Nanobody replacements against ribosome-binding factor A

The target is ribosome-binding factor A from Gammaproteobacteria, a protein that helps the small ribosomal subunit mature.

Target sequence: MSTNSRLKRINEQLRQELSMLIRKEITDPRAMLVSITLVETVRDFSQAKVYVTYLGPDEERQEIIDLLHEYGPEFRRQLGKILRLRTIPRFHFVYDDLLEKSNAITSLITEAIRSDEQKAKEHPSEETSHSEFEDESKN

Starting nanobody: QVQLVESGGGLVQAGGSLRLSCAASGFTLSIGDTAWYRQAPGKEREWVAAIRSRGGTTKYADSVKGRFTISRDNAKNTVYLQMNSLKPEDTAVYYCYVKDDGDYWGQGTQVTVSA

Co-folded model of the target and the binder:
Amino acid sequence: MSTNSRLKRINEQLRQELSMLIRKEITDPRAMLVSITLVETVRDFSQAKVYVTYLGPDEERQEIIDLLHEYGPEFRRQLGKILRLRTIPRFHFVYDDLLEKSNAITSLITEAIRSDEQKAKEHPSEETSHSEFEDESKN
Amino acid sequence: QVQLVESGGGLVQAGGSLRLSCAASGFTLSIGDTAWYRQAPGKEREWVAAIRSRGGTTKYADSVKGRFTISRDNAKNTVYLQMNSLKPEDTAVYYCYVKDDGDYWGQGTQVTVSA
Repeated sequence: MSTNSRLKRINEQLRQELSMLIRKEITDPRAMLVSITLVETVRDFSQAKVYVTYLGPDEERQEIIDLLHEYGPEFRRQLGKILRLRTIPRFHFVYDDLLEKSNAITSLITEAIRSDEQKAKEHPSEETSHSEFEDESKN
Repeated sequence: QVQLVESGGGLVQAGGSLRLSCAASGFTLSIGDTAWYRQAPGKEREWVAAIRSRGGTTKYADSVKGRFTISRDNAKNTVYLQMNSLKPEDTAVYYCYVKDDGDYWGQGTQVTVSA
């Protein structure tokens, strides 16, 4: 098994186990609104970056990140019981803003389509839309 | 322009049921995730239930699990909250929330559960 394949499997295992621990260990009900999108573990397993999203108001985002960091030591303790790893990484939780960037691009495309529809009323023979472009890029 | 309109609130006896609706206009709910929040007098707003825009995965706060059901009708651009076995502690203003390119809130609908 190559080192990249092992690390990739461990990252996915960490993503799954951390997702369950967040729901189990954190008593704040807003923890149910957190999703882990990606885990990136360094090769020596000393640290892992954990990308998260939060289905809640943007004003709560930093509070949620701080809450996740507060539970970091407890997550590592629980994972030490579950995983057969010599070293459980220290977790660094960061917000994954990729969806917000994708929505901003979609909004620009929608505005361009509306502008093209106005011009198309003057030139009805030429009307092309690529509004689905962002949907395909998300797959 | 974007609007969220809640309806279906009211006064009900404990043990009763209500169905809340959140009708959206001005954008599609297919991009954004939707949730219900509630705020009782003198308390902070709290999350109640959520439904994902893709896949329809639902989640519930422990205080309502088994009693409340969130659902979505994409054709009507509407999200529902079926509230069964209502308790006096469910008394609050209920807000529809949509997360899309920003935060969108409805005006709220009052739910009052009498003992």

The site spans the target's helical P29 to L33, strand residues S35 and Y54, the L55-G56-P57 loop, the acidic D58 to E60, and the helix around N103. Numbering runs sequentially along each chain, not by an antibody scheme. All structures and binding outcomes here come from computation, not experiment. Each mutant is made from the running best, initially the starting nanobody, and compared with it.

1. What happens with T28V and L29V, in CDR1, where neither original residue has a steady target contact? The pair is predicted to be very damaging. No reliable pose emerges, and the contacts do not explain why.

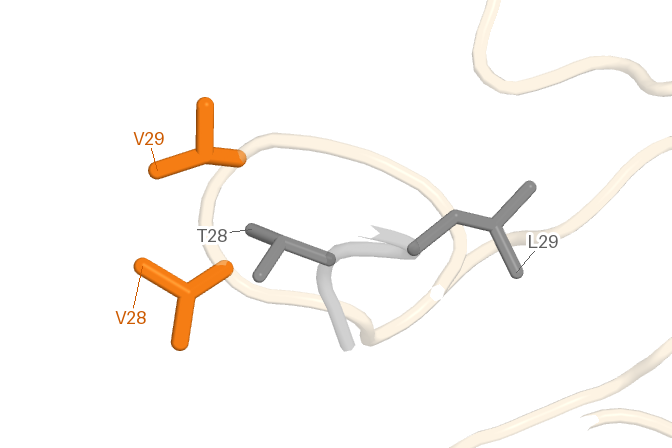
T28V and L29V overlaid on the earlier pose, with old side chains gray, new ones orange and no target residue (blue elsewhere) near enough to draw. These views use one predicted model apiece and draw its polar contacts as dashes; the text counts only contacts that most of the models share.

2. The binder's R52 (CDR2) hydrogen-bonds to target S35, and its D100 (CDR3) makes a backbone hydrogen bond to target N103. How do R52S and D100E fare? They are expected to hurt badly, leaving the pose uncertain. Serine may be too short to reach the target, though either replacement could be responsible.

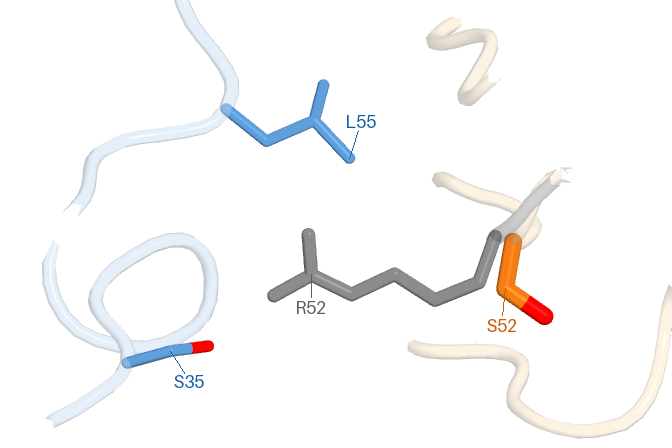
R52S overlaid near target S35 and L55.

3. In CDR3, Y97 lies against the target's L55 to P57, while K99 contacts Y54 and L55 and forms a salt bridge with D58. Both hydrogen-bond to the target's G56 backbone. What do Y97M and K99E do? Severe damage is predicted, with no dependable pose. Removing a ring and putting a negative charge near target D58 are both plausible causes.

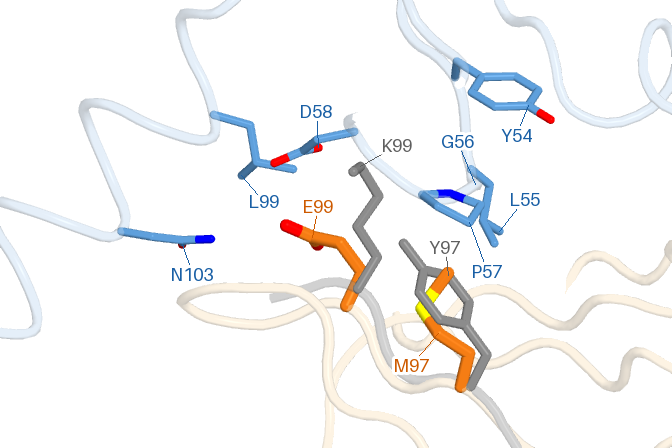
Y97M and K99E overlaid near target Y54 to D58.

4. What of D33N and D101G, given that D33 (CDR1) rests on target L55 and D101 (CDR3) grazes target N103 and S107? This mutant is expected to hurt, and it cannot be placed with confidence. Glycine may loosen CDR3, but its effect is not separable from the lost charges.

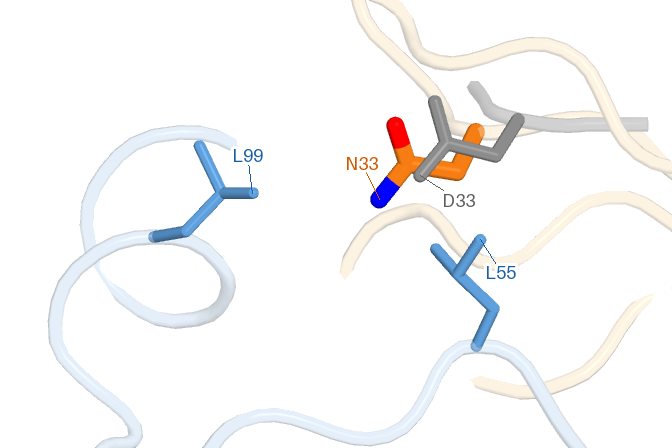
D33N with target L55 and L99.

5. Binder R52 bonds to target S35, and binder K99 to target G56 and D58. How do R52Q and K99F compare? The combination is predicted to be highly damaging and yields no trustworthy pose. Phenylalanine cannot supply lysine's salt bridge, which may matter, although glutamine could share the blame.

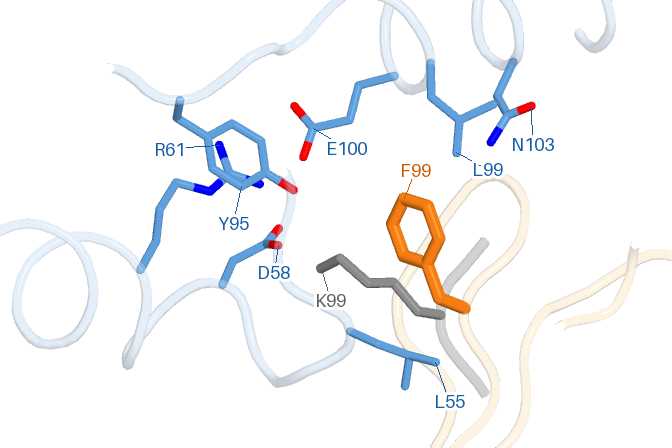
K99F overlaid near target L55, D58 and R61.

6. What follows from pairing T28V, at a position without steady contact, with R52F, at the hydrogen-bond partner of target S35? This is predicted to be advantageous and becomes the running best. F52 packs against target L55, as does binder A35, while binder Y37 and W47 gain hydrogen bonds to the target backbone at L55 and P29. Binder R45 loses its salt bridge to target E60, and K99 its contact with L55. V28 stays out of contact, so a ring suiting the hydrophobic surface is the likelier explanation, though unproven.

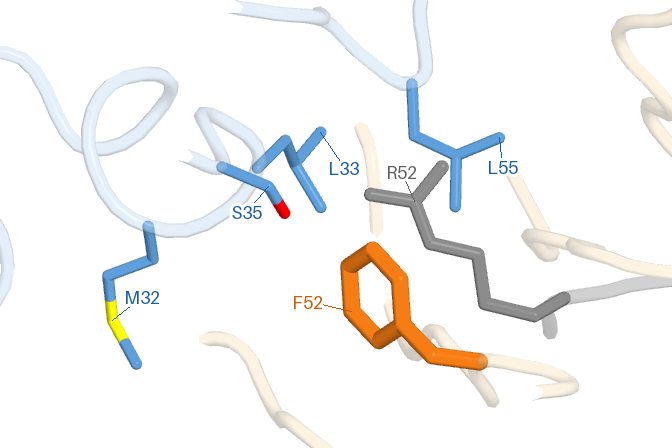
R52F with target M32, L33, S35 and L55.

7. Binder D101 now leans on target N103. Does the longer side chain of D101E matter? It is predicted to be tolerated, with little change, and the running best stands. E101 has no steady contact, suggesting that the original one contributes little.

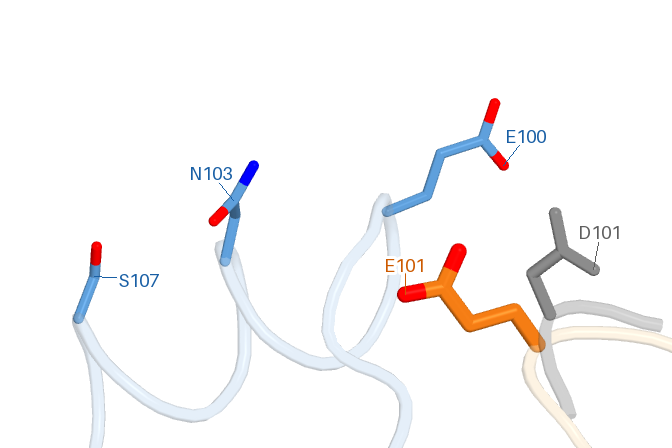
D101E with target E100, N103 and S107.

8. Binder Y97 covers target L55 and G56 and hydrogen-bonds to the G56 backbone. What does Y97F do? It is expected to help, and it is carried forward. The hydrogen bond goes with the hydroxyl, but F97 packs across target L55, G56 and P57, and binder K99 regains L55. Fitting the ring to this largely nonpolar loop apparently outweighs that bond.

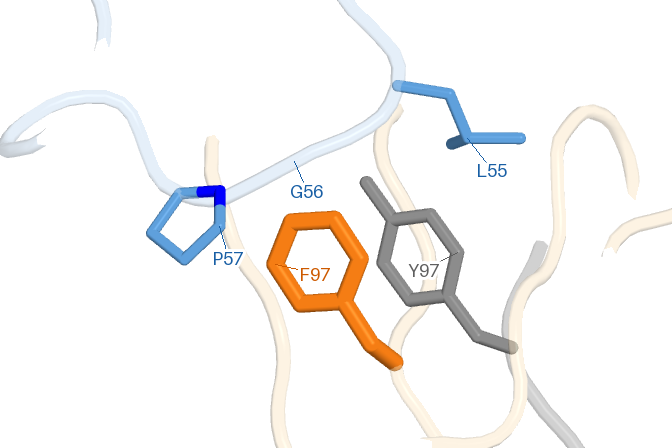
Y97F with target L55, G56 and P57.

9. Binder T34 (CDR1) only brushes target L55, whereas K99 contacts the loop and forms salt bridges with target D58 and E100. How do T34M and K99D turn out? They are predicted to be very damaging, and no convincing pose is found. Aspartate would probably repel lysine's acidic partners, though methionine's role is unresolved.

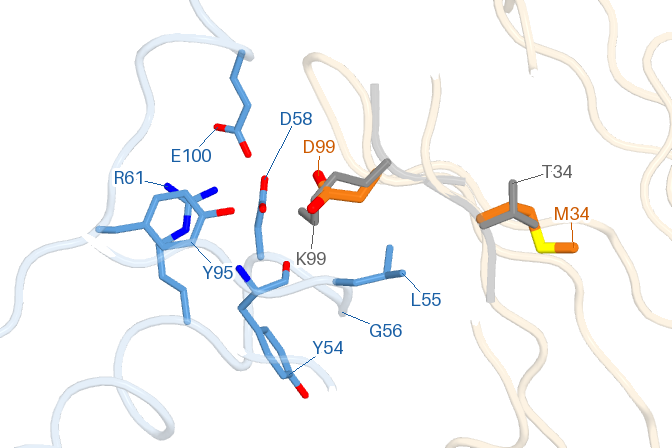
T34M and K99D overlaid near target L55, G56, D58 and E100.

10. Binder D33 sits against target L55, and R54 (CDR2) has no lasting contact. What comes of D33Y with R54A? The mutant is expected to hurt greatly. It adopts a different pose, with Y33 hydrogen-bonding to target D97 and the L98 backbone, and A54 meeting target E40. Tyrosine may be too bulky for the original arrangement beside L55.

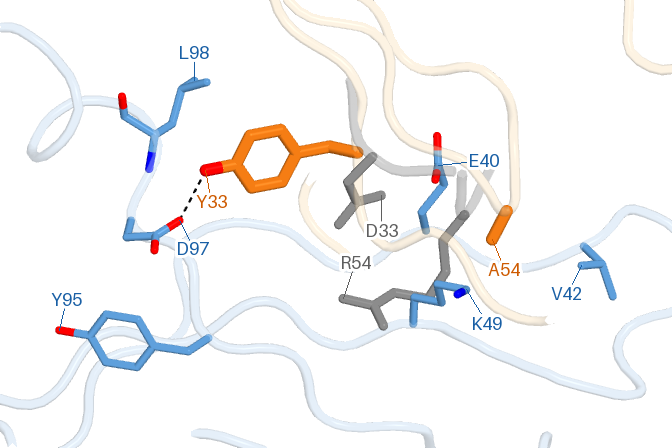
D33Y and R54A, with the old binder overlaid, near target E40, D97 and L98.

11. Binder D100 hydrogen-bonds to target N103. What is the effect of D100I? A large loss of binding is predicted, so the replacement is damaging in the model. I100 only skims target E100 and N103, binder W47 loses target R30, and binder D103 nears the like-charged target E59. Losing a polar anchor may unsettle this particular design.

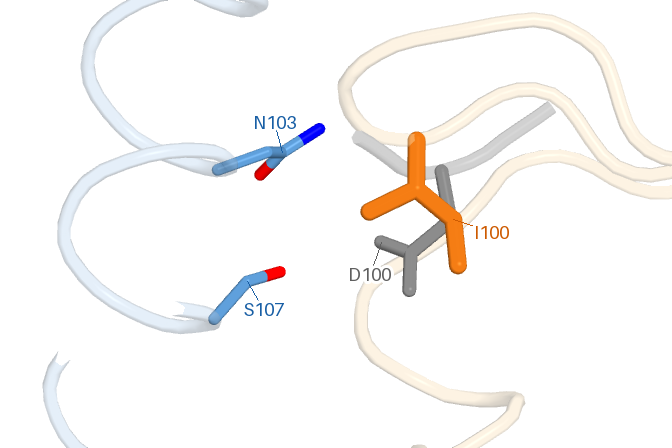
D100I with target N103 and S107.

12. Binder R54 has no steady partner, while D101 contacts target N103 and A104. What do R54E and D101S bring? Together they are predicted to be advantageous, making a new running best. E54 also lacks steady contact, S101 just grazes target A104, and binder A35 loses target L55. These contacts do not account for the gain, and neither replacement can be credited alone.

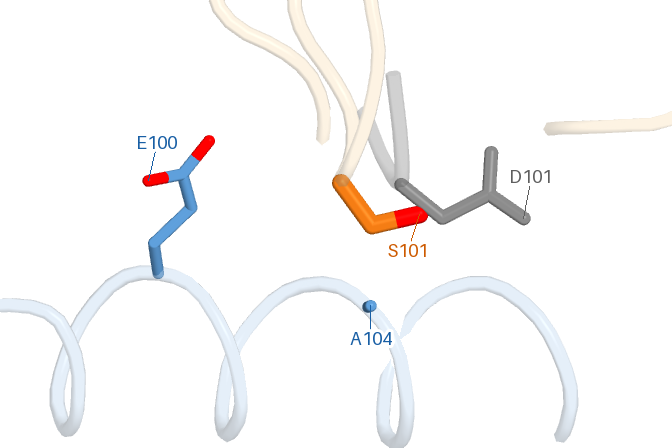
D101S, with the old binder overlaid, near target E100 and A104.

13. Binder F97 spans the target's L55 to P57, and binder D103 (CDR3) contacts target P57 and D58, hydrogen-bonding to the latter's backbone despite their like charges. How do F97L and D103F perform? They are expected to hurt severely, with no reliable placement. Losing either the ring or the hydrogen bond could weaken the hold on the loop.

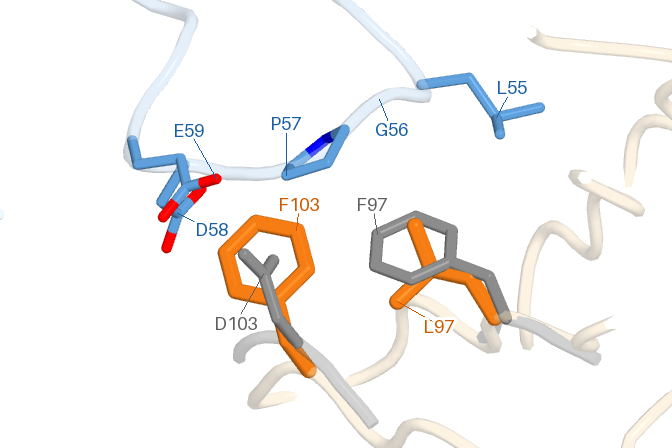
F97L and D103F overlaid near target L55 to E59.

14. Binder T34 is in slight contact with target L55, as D100 now is with target N103. What about T34F with D100I? The pair is predicted to be tolerated, about level with the running best, and is not kept. F34 still only brushes L55, I100 packs against N103, and binder A35 and Y37 gain contacts with the target loop. The contrast with mutant 11 may arise because D100 has no hydrogen bond left to lose, or because F34 compensates.

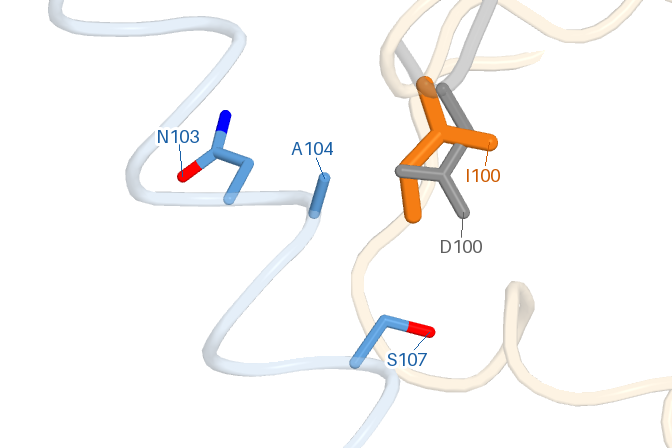
D100I with target N103, A104 and S107.

15. Binder F52 rests on target L33 and L55. What does F52I do? This single replacement is predicted to be highly damaging. I52 scarcely reaches L55, so hydrophobicity alone seems insufficient: the position probably needs the ring's breadth and reach.

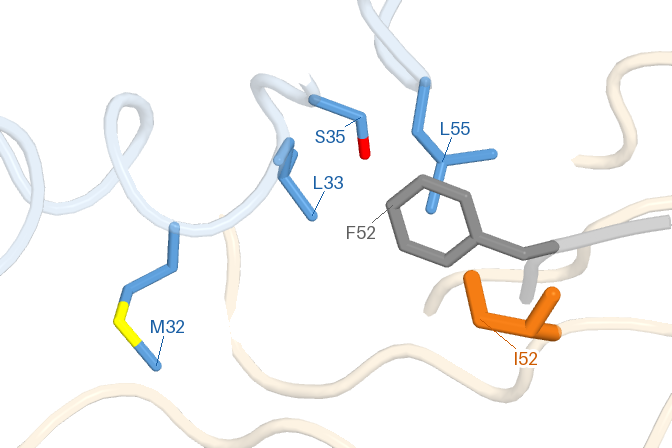
F52I with target M32, L33, S35 and L55.

16. Binder S101 makes only glancing contact with target A104. How does S101G fare? It is expected to hurt a great deal. The pose shifts and G101 has no steady contact. So slight a lost contact explains little, but glycine may make CDR3 too flexible, which would also fit mutant 4.

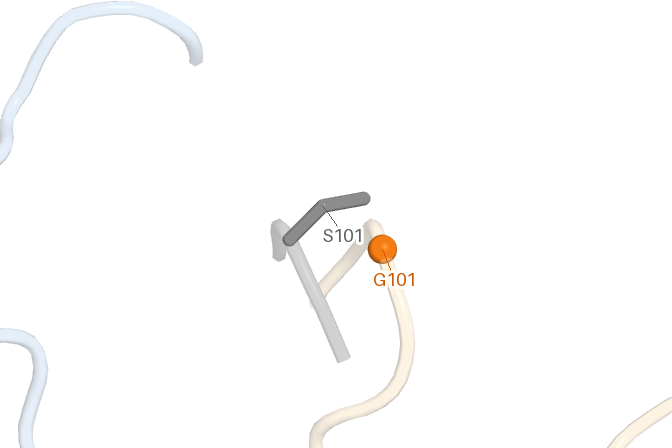
S101G, with the old binder overlaid and no target residue near enough to draw.

17. Binder K59 (CDR2) lies against target M32, near the like-charged R23, and F97 covers the target loop. What results from K59L with F97L? The prediction is very damaging, with no credible pose. F97L is shared with mutant 13, which casts suspicion on the lost ring without clearing K59L.

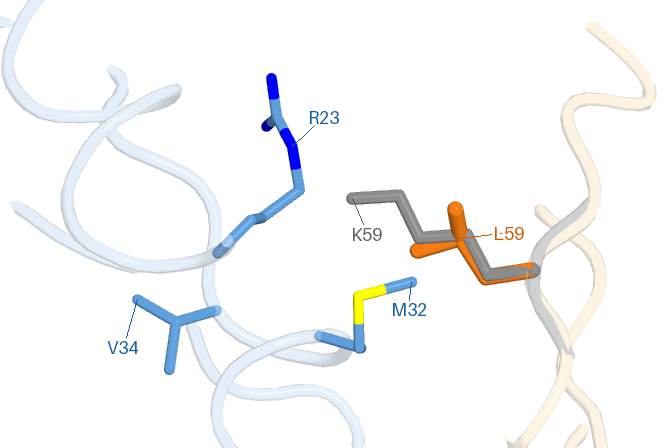
K59L overlaid near target R23, M32 and V34.

The overall best is mutant 12, carrying T28V, R52F, R54E, Y97F and D101S. It is predicted to be far better than the start, with moderate confidence in the modelled interface.

Final nanobody: QVQLVESGGGLVQAGGSLRLSCAASGFVLSIGDTAWYRQAPGKEREWVAAIFSEGGTTKYADSVKGRFTISRDNAKNTVYLQMNSLKPEDTAVYYCFVKDSGDYWGQGTQVTVSA

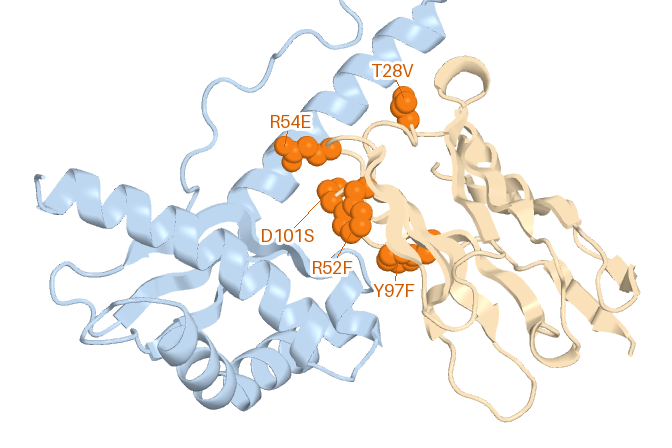
The final complex, with the target pale blue, the binder pale orange and side chains that differ from the start as orange spheres.

The predictions favor aromatic cover for this target's nonpolar surface: binder F52 on target L33 and L55, and F97 along L55 to P57. Framework W47 adds contact with target P29, R30, M32 and L33, and W105 with P57. Phenylalanine is preferred to isoleucine at 52 and to tyrosine at 97.

At the acidic edge, the models pair binder K99 with target D58 and framework R45 with E59 and E60, while binder K99 and D103 hydrogen-bond to the target backbone. They favor keeping these, along with a small side chain at binder 33, although the evidence for 33, 99 and 103 comes only from double mutants and R45 is untested. What they disfavor is a nonaromatic residue at binder 52 or 97, loss of the positive charge at 99, glycine at 101, and isoleucine at 100 when it displaces a hydrogen bond.